A phenylalanine on a strand near the N terminus was the only aromatic residue in the site examined here, on the STAS sulfate transporter/antisigma-factor antagonist from Saccharophagus degradans. The binder was a 124-residue nanobody. All structures and binding effects described below were computed, and none was measured.

Target sequence: MSQLTVFEVPERFTIAQAQQVYEQLNGLLENNDVENIVLDATDVVKIDAAGLQLLLSFYRTATKFHKPVQWRNPSAELIDSANILGLAAELALDNTVN

Starting nanobody: QVQLQESGGGLVQAGGSLRLSCATSTHLSNFKAVAWFRQAPGKEREFVAVLWIRSGRTDYANSVKNRFTISRDNAKNTVYLQMNSLKPEDTAVYYCAAFDPSRRTVIIGEPDNWGQGTQVTVSS

Folding the sequences together gives this model.
């Protein structure tokens, strides 16, 4: 496996965390040594629309840059919030079987 | 500063096995992850395996998958690398490395602490 990069989605990912998370995720897209990105959502207990839209923008941009993004341990809260806002399919959260 | 000490290296015949140990100066729960890397002569240091401490999940480089197993003994503050079906191309200095729990982003090639390394030599 090429260089593995794991980003831990914050426990609370709301508008309050958006700027810092945006900068961190954008840094991954700009880093030529980062080829495969895992979003680890084990600890997510709260996410709002700002957090979900930021993840969607990141997912779309990473696809354009040919940087595969995979989820790890998406929490029930993350999945539920994505479903409520109609974003689960666009975030590839319906691919996290097993 | 956290200290990591590798042991268990040595000379082994191709097809043989070795188990490396990485003893840490603190409880394993104080790390986000502990990993093994190796550096063959004239090559860059490369990732081998990682153990994510909280979840127990493991990830492996493709070149060692199904031959190497990373594990731990919490009571001894030790992480192991079981290396089976060894090949001459596995010859390298093997390093233990650790990742600080404060990091949100883990780039596997950029650990926070390194051990001193232990030599593994696999002969034909």
């Amino acid at each position: 496996m090429s260089q593995l990069t794991v980003f831990e989605v914050p426990e609370r990912f709301t508008i309050a965390q958006a700027q810092q998370v945006y900068e961190q995720l954008n840094g991954l897209l700009e880093n030529n040594d980062v080829e495969n990105i895992v979003l680890d959502a084990t600890d997510v207990v709260k996410i709002d629309a700002a957090g979900l839209q930021l993840l969607l923008s990141f997912y779309r941009t990473a696809t354009k840059f040919h940087k595969p993004v995979q989820w790890r341990n998406p929490s029930a809260e993350l999945i539920d919030s994505a479903n409520i806002l109609g974003l689960a399919a666009e975030l590839a959260l319906d691919n996290t079987v097993n | 500063q956290v200290q990591l000490q590798e042991s268990g290296g040595g000379l082994v015949q191709a097809g043989g096995s070795l188990r490396l140990s990485c003893a840490t100066s603190t409880h394993l729960s104080n790390f986000k992850a502990v990993a093994w890397f190796r550096q063959a002569p004239g090559k860059e240091r490369e990732f081998v395996a990682v153990l994510w401490i909280r979840s127990g999940r493991t990830d492996y480089a493709n070149s060692v998958k199904n031959r190497f197993t990373i594990s731990r003994d919490n009571a001894k503050n030790t992480v192991y690398l079981q290396m089976n079906s060894l090949k001459p191309e596995d010859t390298a200095v093997y390093y233990c490395a650790a990742f600080d729990p404060s990091r949100r982003t883990v780039i596997i090639g950029e650990p926070d602490n390194w051990g001193q390394g232990t030599q593994v030599t696999v002969s034909s």

Residues are numbered sequentially along each chain, without an antibody numbering scheme. Each trial altered the incumbent, the best design up to that point. The starting design had no reliably predicted position on the target.

## Trial 1: positions 101 and 109

Two CDR3 substitutions, proline 101 to isoleucine and glycine 109 to proline, gave a poorer predicted binder. Neither design docked convincingly, so there were no contacts to explain the result or to separate the two substitutions. The starting design remained the incumbent.

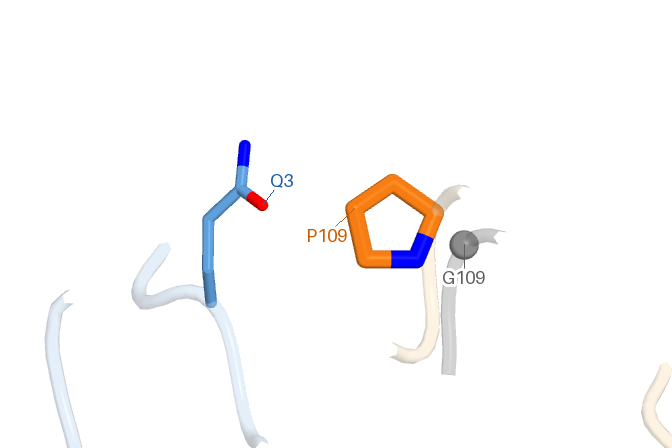
Glycine 109 to proline near target Gln3, with the old side chain in gray, the new one in orange and target residues in blue. Throughout, dashed lines are the polar contacts of just the one model drawn; some don't hold up in repeat predictions, and the text doesn't count them.

## Trial 2: position 57

Arginine 57 to serine, in CDR2, came out ahead in the prediction and was kept. The nanobody now had a credible placement, with Ser57 resting against the target's strand residue Arg72. An arginine here would have brought two positive charges together, so the serine may have relieved repulsion.

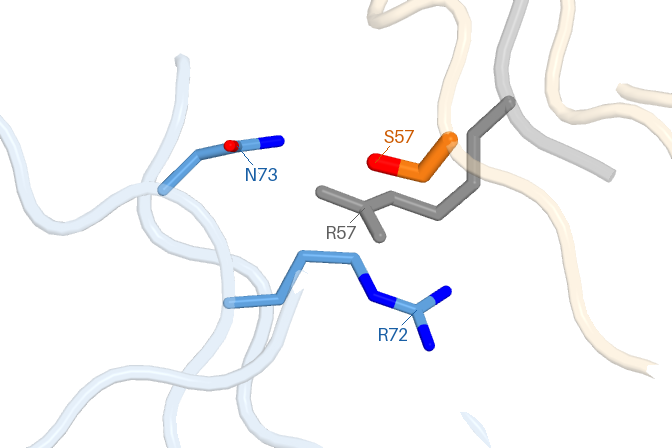
Arginine 57 to serine, with target Arg72 and Asn73.

## Trial 3: position 106

Valine 106 to threonine, in CDR3, was expected to help and joined the incumbent. Both residues made a backbone-to-backbone hydrogen bond with target Val6, and both have the branched shape that suits a strand.

The differences lay elsewhere. Binder Thr105 gained contact with target Leu28, while target Glu8 lost its packing and salt bridge with binder Lys32 and a hydrogen bond from binder Arg104 to its backbone. These mixed changes did not clearly explain the gain.

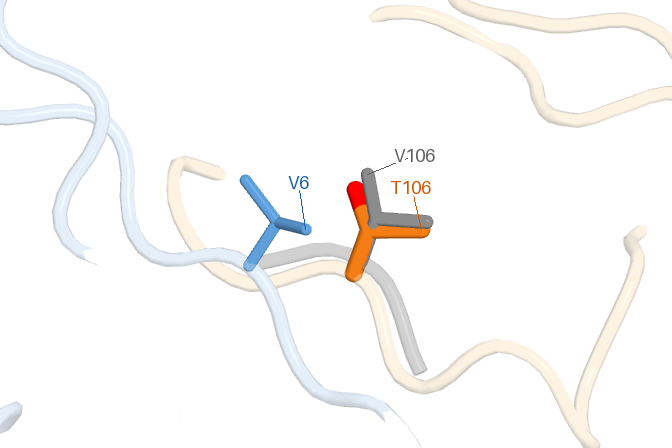
Valine 106 to threonine, with target Val6.

## Trial 4: position 54

Arginine 54 to leucine, in CDR2, was expected to hurt badly and was discarded. Arg54 had formed a salt bridge with Asp43 in a target loop, and with leucine no dependable complex emerged. A neutral hydrocarbon cannot pair with a carboxylate, which suggested that this charge pair helped anchor CDR2.

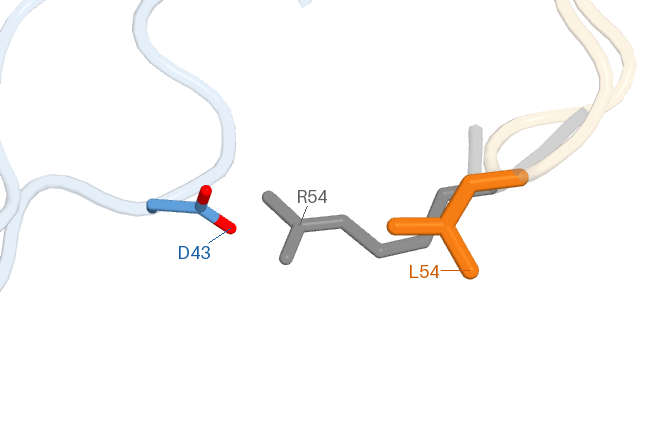
Arginine 54 to leucine, with target Asp43.

## Trial 5: position 59

With aspartate 59 to glutamate, in CDR2, the design came out behind in the prediction, and the incumbent stood. Asp59 had both packed against target Leu4 and formed a salt bridge with target Arg72. Glutamate kept the bridge but lost the packing, and a restored salt bridge between binder Lys32 and target Glu8 did not compensate. The shorter acid probably fitted this spot better.

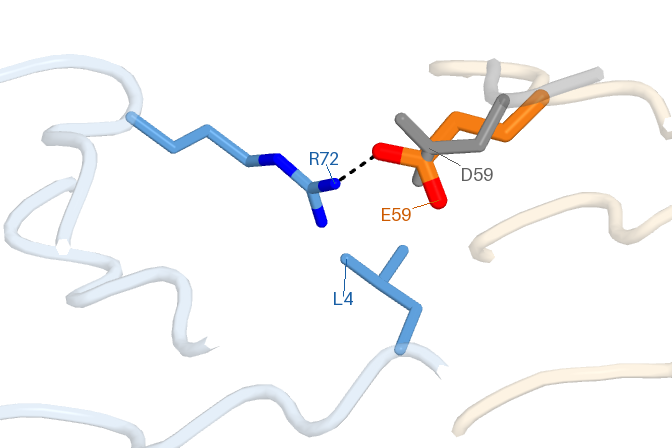
Aspartate 59 to glutamate, with target Leu4 and Arg72.

## Trial 6: position 105

Threonine 105 to tryptophan, in CDR3, made a better predicted binder and was carried forward. Threonine had reached only target Leu28. Tryptophan lay against Phe7 on the target's strand and both Gln24 and Leu28 on its helix, and binder Arg104 regained its hydrogen bond to the backbone of target Glu8. The broad indole ring seemed to cover a largely nonpolar patch that threonine was too small to span.

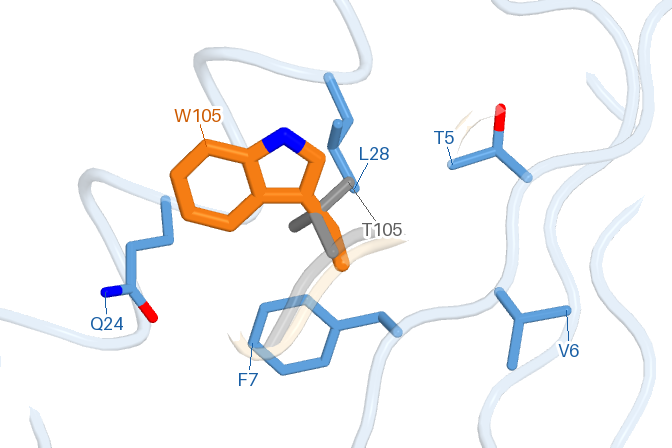
Threonine 105 to tryptophan, with target Thr5, Val6, Phe7, Gln24 and Leu28.

## Trial 7: positions 57 and 106

Serine 57 to tyrosine in CDR2, together with threonine 106 to isoleucine in CDR3, fell far behind in the prediction, and both were dropped. Ser57 had grazed target Arg72 and Asn73, and Thr106 had bonded backbone to backbone with target Val6. The variant could not be placed reliably. Both side chains were larger and might have crowded the interface, but neither was tested alone.

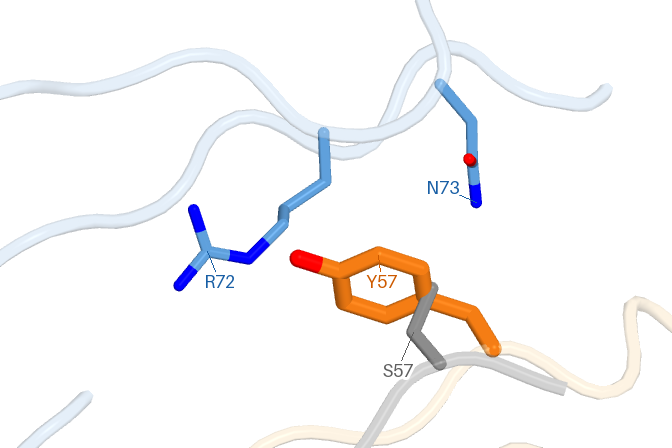
Serine 57 to tyrosine, with target Arg72 and Asn73.

## Trial 8: position 104

Arginine 104 to histidine, in CDR3, produced a much poorer predicted binder, so arginine stayed. Arg104 had packed against target Phe7, Glu8 and Pro10, and made both a backbone-to-backbone bond and a second hydrogen bond to the main chain of Glu8. Histidine kept only the Phe7 contact and the backbone pairing. Being shorter and mostly uncharged, it may have suited this acidic neighbourhood less well.

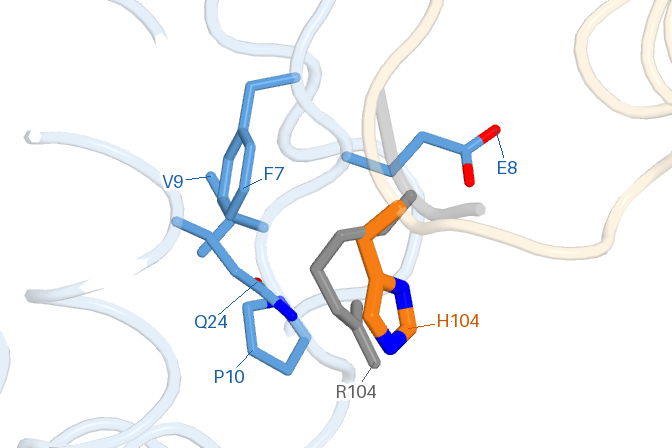
Arginine 104 to histidine, with target Phe7, Glu8, Val9, Pro10 and Gln24.

## Trial 9: position 59

Aspartate 59 to tyrosine, in CDR2, was expected to hurt severely and was not kept. Aspartate had engaged target Leu4 and Arg72, whereas the tyrosine variant had no trustworthy placement. Glutamate had added length at a smaller cost, while tyrosine added bulk and removed the charge. Together they suggested a need for a compact acid.

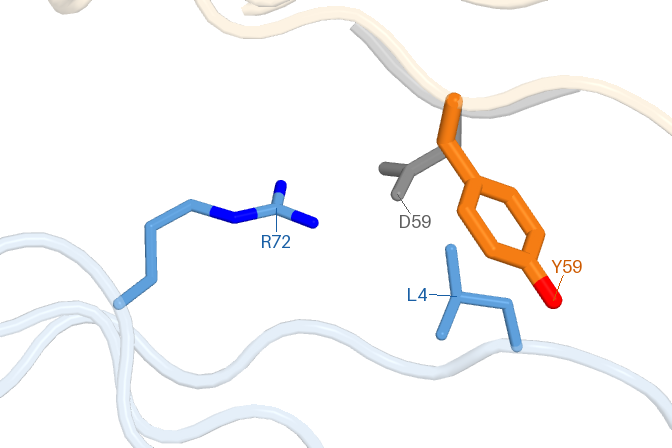
Aspartate 59 to tyrosine, laid onto the earlier design's pose, with target Leu4 and Arg72.

## Trial 10: position 108

Isoleucine 108 to phenylalanine, in CDR3, came out far behind in the prediction and left the incumbent unchanged. Ile108 had paired its backbone with target Leu4 and packed against the same residue. With phenylalanine, the modelled docking became uncertain. Both side chains are hydrophobic, so shape was the likelier problem: a rigid ring may not have fitted where the branched chain did.

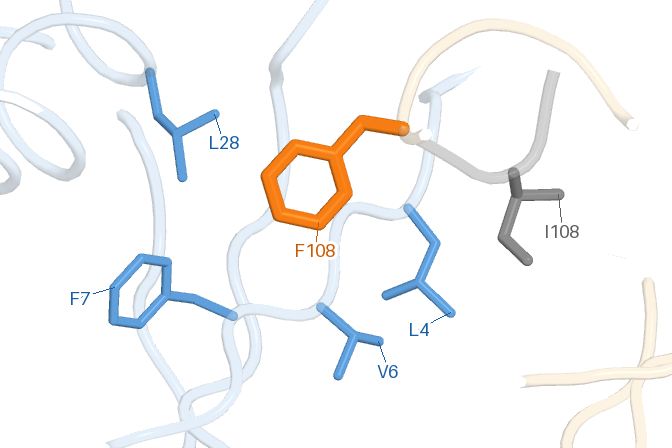
Isoleucine 108 to phenylalanine, laid onto the earlier design's pose, with target Leu4, Val6, Phe7 and Leu28.

## Trial 11: position 109

Glycine 109 to threonine, in CDR3, was a better predicted binder and became the incumbent. Glycine had only brushed target Gln3, while threonine packed against it and hydrogen bonded to it. Binder Ile107 lost its contact with target Thr5. A small polar side chain complements glutamine, and threonine may also have steadied the extended backbone more than flexible glycine could.

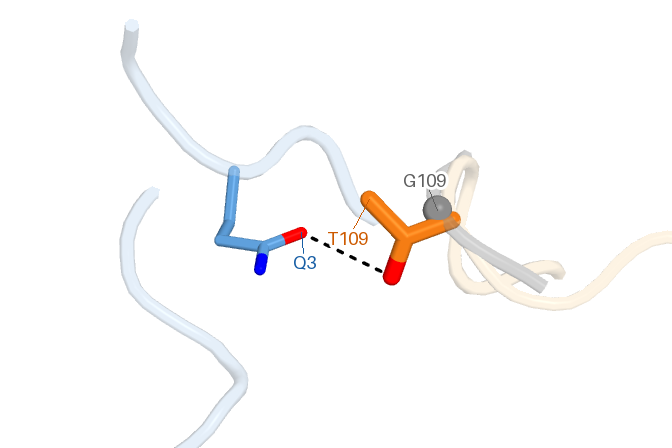
Glycine 109 to threonine, with target Gln3.

## Trial 12: position 109

The prediction put threonine 109 to proline, in CDR3, far behind, and threonine was retained. The packing and hydrogen bond with target Gln3 gave way to a complex too uncertain to interpret. Proline lacks both a hydroxyl and a backbone NH, and its ring could have distorted the pairing at neighbouring Ile108. It had also been part of the pair that lost in trial 1.

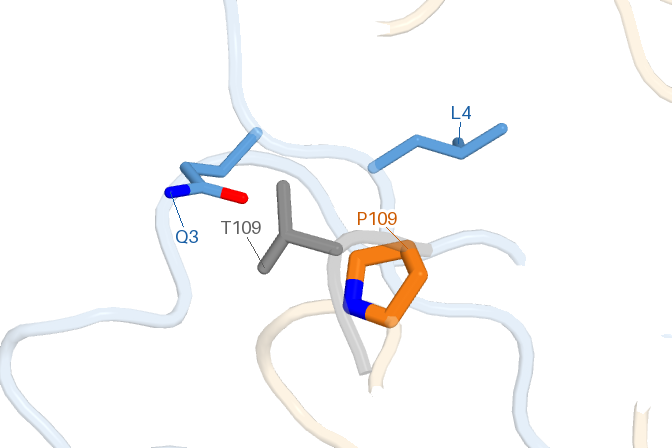
Threonine 109 to proline, laid onto the earlier design's pose, with target Gln3 and Leu4.

## Trial 13: position 57

Serine 57 to glutamine, in CDR2, left predicted binding about level, and the incumbent kept its serine. Both residues packed against target Arg72. The tolerance for a longer neutral side chain supported the idea that the original arginine's charge had mattered more than its length.

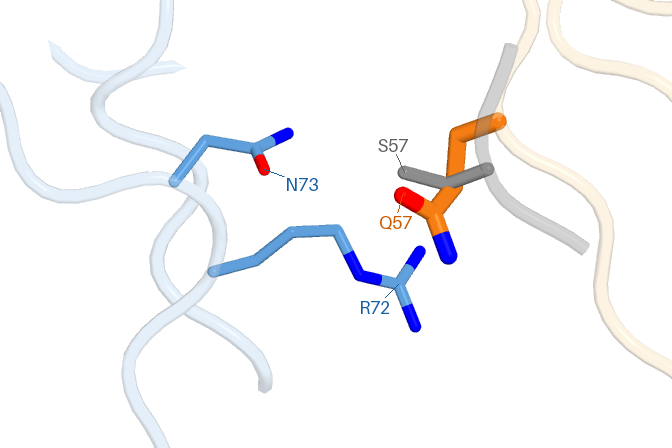
Serine 57 to glutamine, with target Arg72 and Asn73.

## Trial 14: position 104

Arginine 104 to histidine, now in a CDR3 carrying Thr109, was again a much poorer predicted binder and was set aside. This time histidine kept the contacts with target Phe7 and Pro10 and both hydrogen bonds to Glu8, losing only the packing on Glu8. Binder Lys32 gained packing there, and binder Ser57 bonded to target Asn73.

The contacts did not account for so large a drop. Common to both histidine trials was the loss of a long, positive side chain against Glu8, which remained a plausible cause.

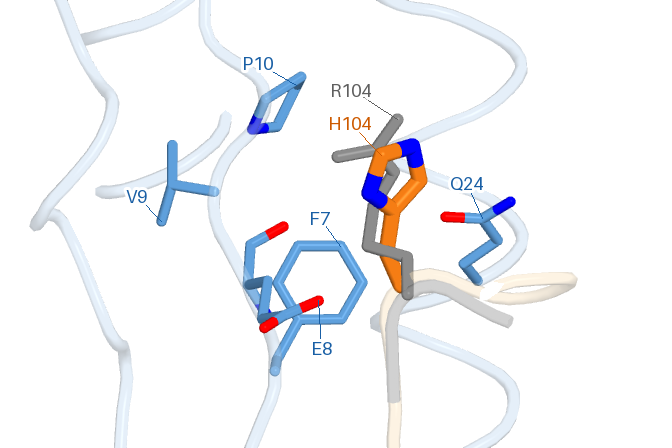
Arginine 104 to histidine, with target Phe7, Glu8, Val9, Pro10 and Gln24.

## Trial 15: position 105

Tryptophan 105 to phenylalanine, in CDR3, was expected to hurt greatly, so tryptophan remained. The smaller ring still touched target Phe7 and Leu28 but no longer reached Gln24. Binder Arg104 picked up contact with Gln24 while losing its second hydrogen bond to the Glu8 backbone, and binder Ile107 returned to target Thr5. An aromatic ring alone appeared insufficient: the full indole may have both filled the patch and helped position Arg104.

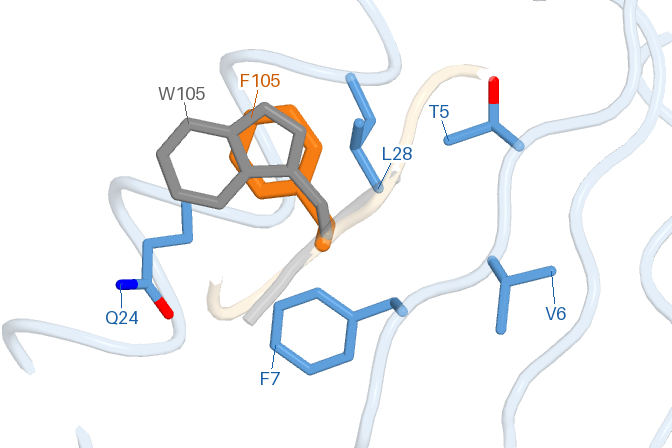
Tryptophan 105 to phenylalanine, with target Thr5, Val6, Phe7, Gln24 and Leu28.

## Trial 16: positions 32 and 110

Lysine 32 to arginine in CDR1 and glutamate 110 to glutamine in CDR3 together came out ahead in the prediction, and both were kept. Lys32 had made only glancing contact with target Glu8, whereas arginine packed against it. Glu110 had sat close to the like charge of target Asp33, and glutamine replaced that likely repulsion with a hydrogen bond. In CDR2, Ser55 gained packing on target Thr42, and Ser57 a hydrogen bond to target Asn73. Either substitution, or both, could have supplied the gain.

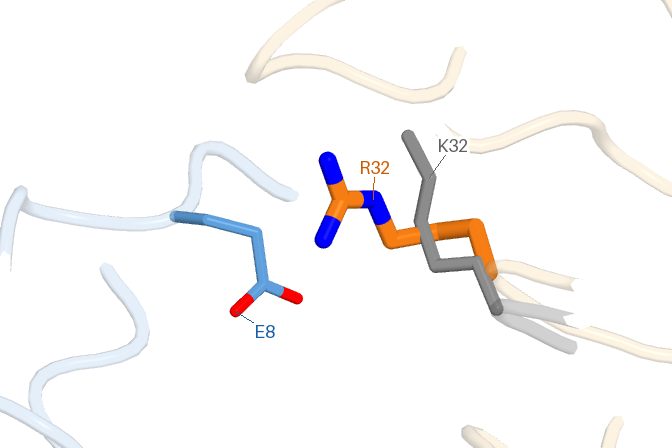
Lysine 32 to arginine, with target Glu8.

## The resulting design

The design from trial 16 was the best overall, a far better predicted binder than the start, with a confidently modelled interface. It carried six substitutions: Arg32, Ser57, Trp105, Thr106, Thr109 and Gln110.

Final nanobody: QVQLQESGGGLVQAGGSLRLSCATSTHLSNFRAVAWFRQAPGKEREFVAVLWIRSGSTDYANSVKNRFTISRDNAKNTVYLQMNSLKPEDTAVYYCAAFDPSRRWTIITQPDNWGQGTQVTVSS

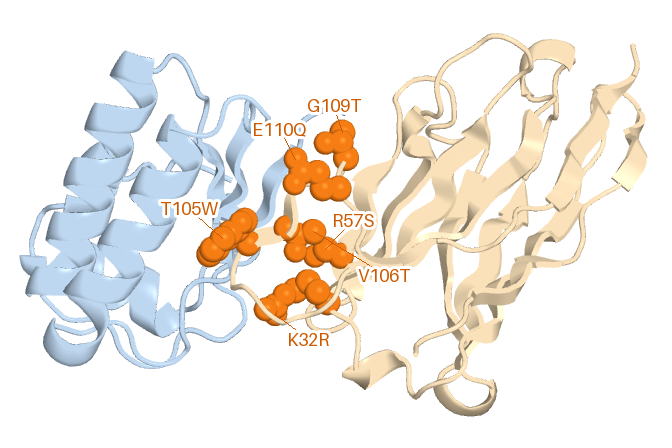
The whole final complex, with the target in pale blue, the binder in pale orange and the side chains that differ from the start as orange spheres.

## What the target wanted

The predictions favored a CDR3 laid along the target's first strand, with the backbones of binder residues 104, 106 and 108 bonded to target Glu8, Val6 and Leu4. They favored arginine at 104, tryptophan at 105 across target Phe7, Gln24 and Leu28, and the branched side chains of threonine at 106 and isoleucine at 108. Threonine was preferred at 109, although its contact with target Gln3 was absent from the final model. Binder Phe47, Trp52 and Ile107 added packing but were never varied.

Around that strand, the predictions favored matched charges: binder Arg54 opposite target Asp43, and the short Asp59 opposite target Arg72, with a neutral polar residue at 57. Arginine at 32 and glutamine at 110 were supported only as a pair.

The choices to avoid, as modelled, were histidine at 104, a smaller side chain at 105, phenylalanine at 108, proline at 109, leucine at 54, a longer or aromatic residue at 59, and probably like charges facing target Arg72 or Asp33.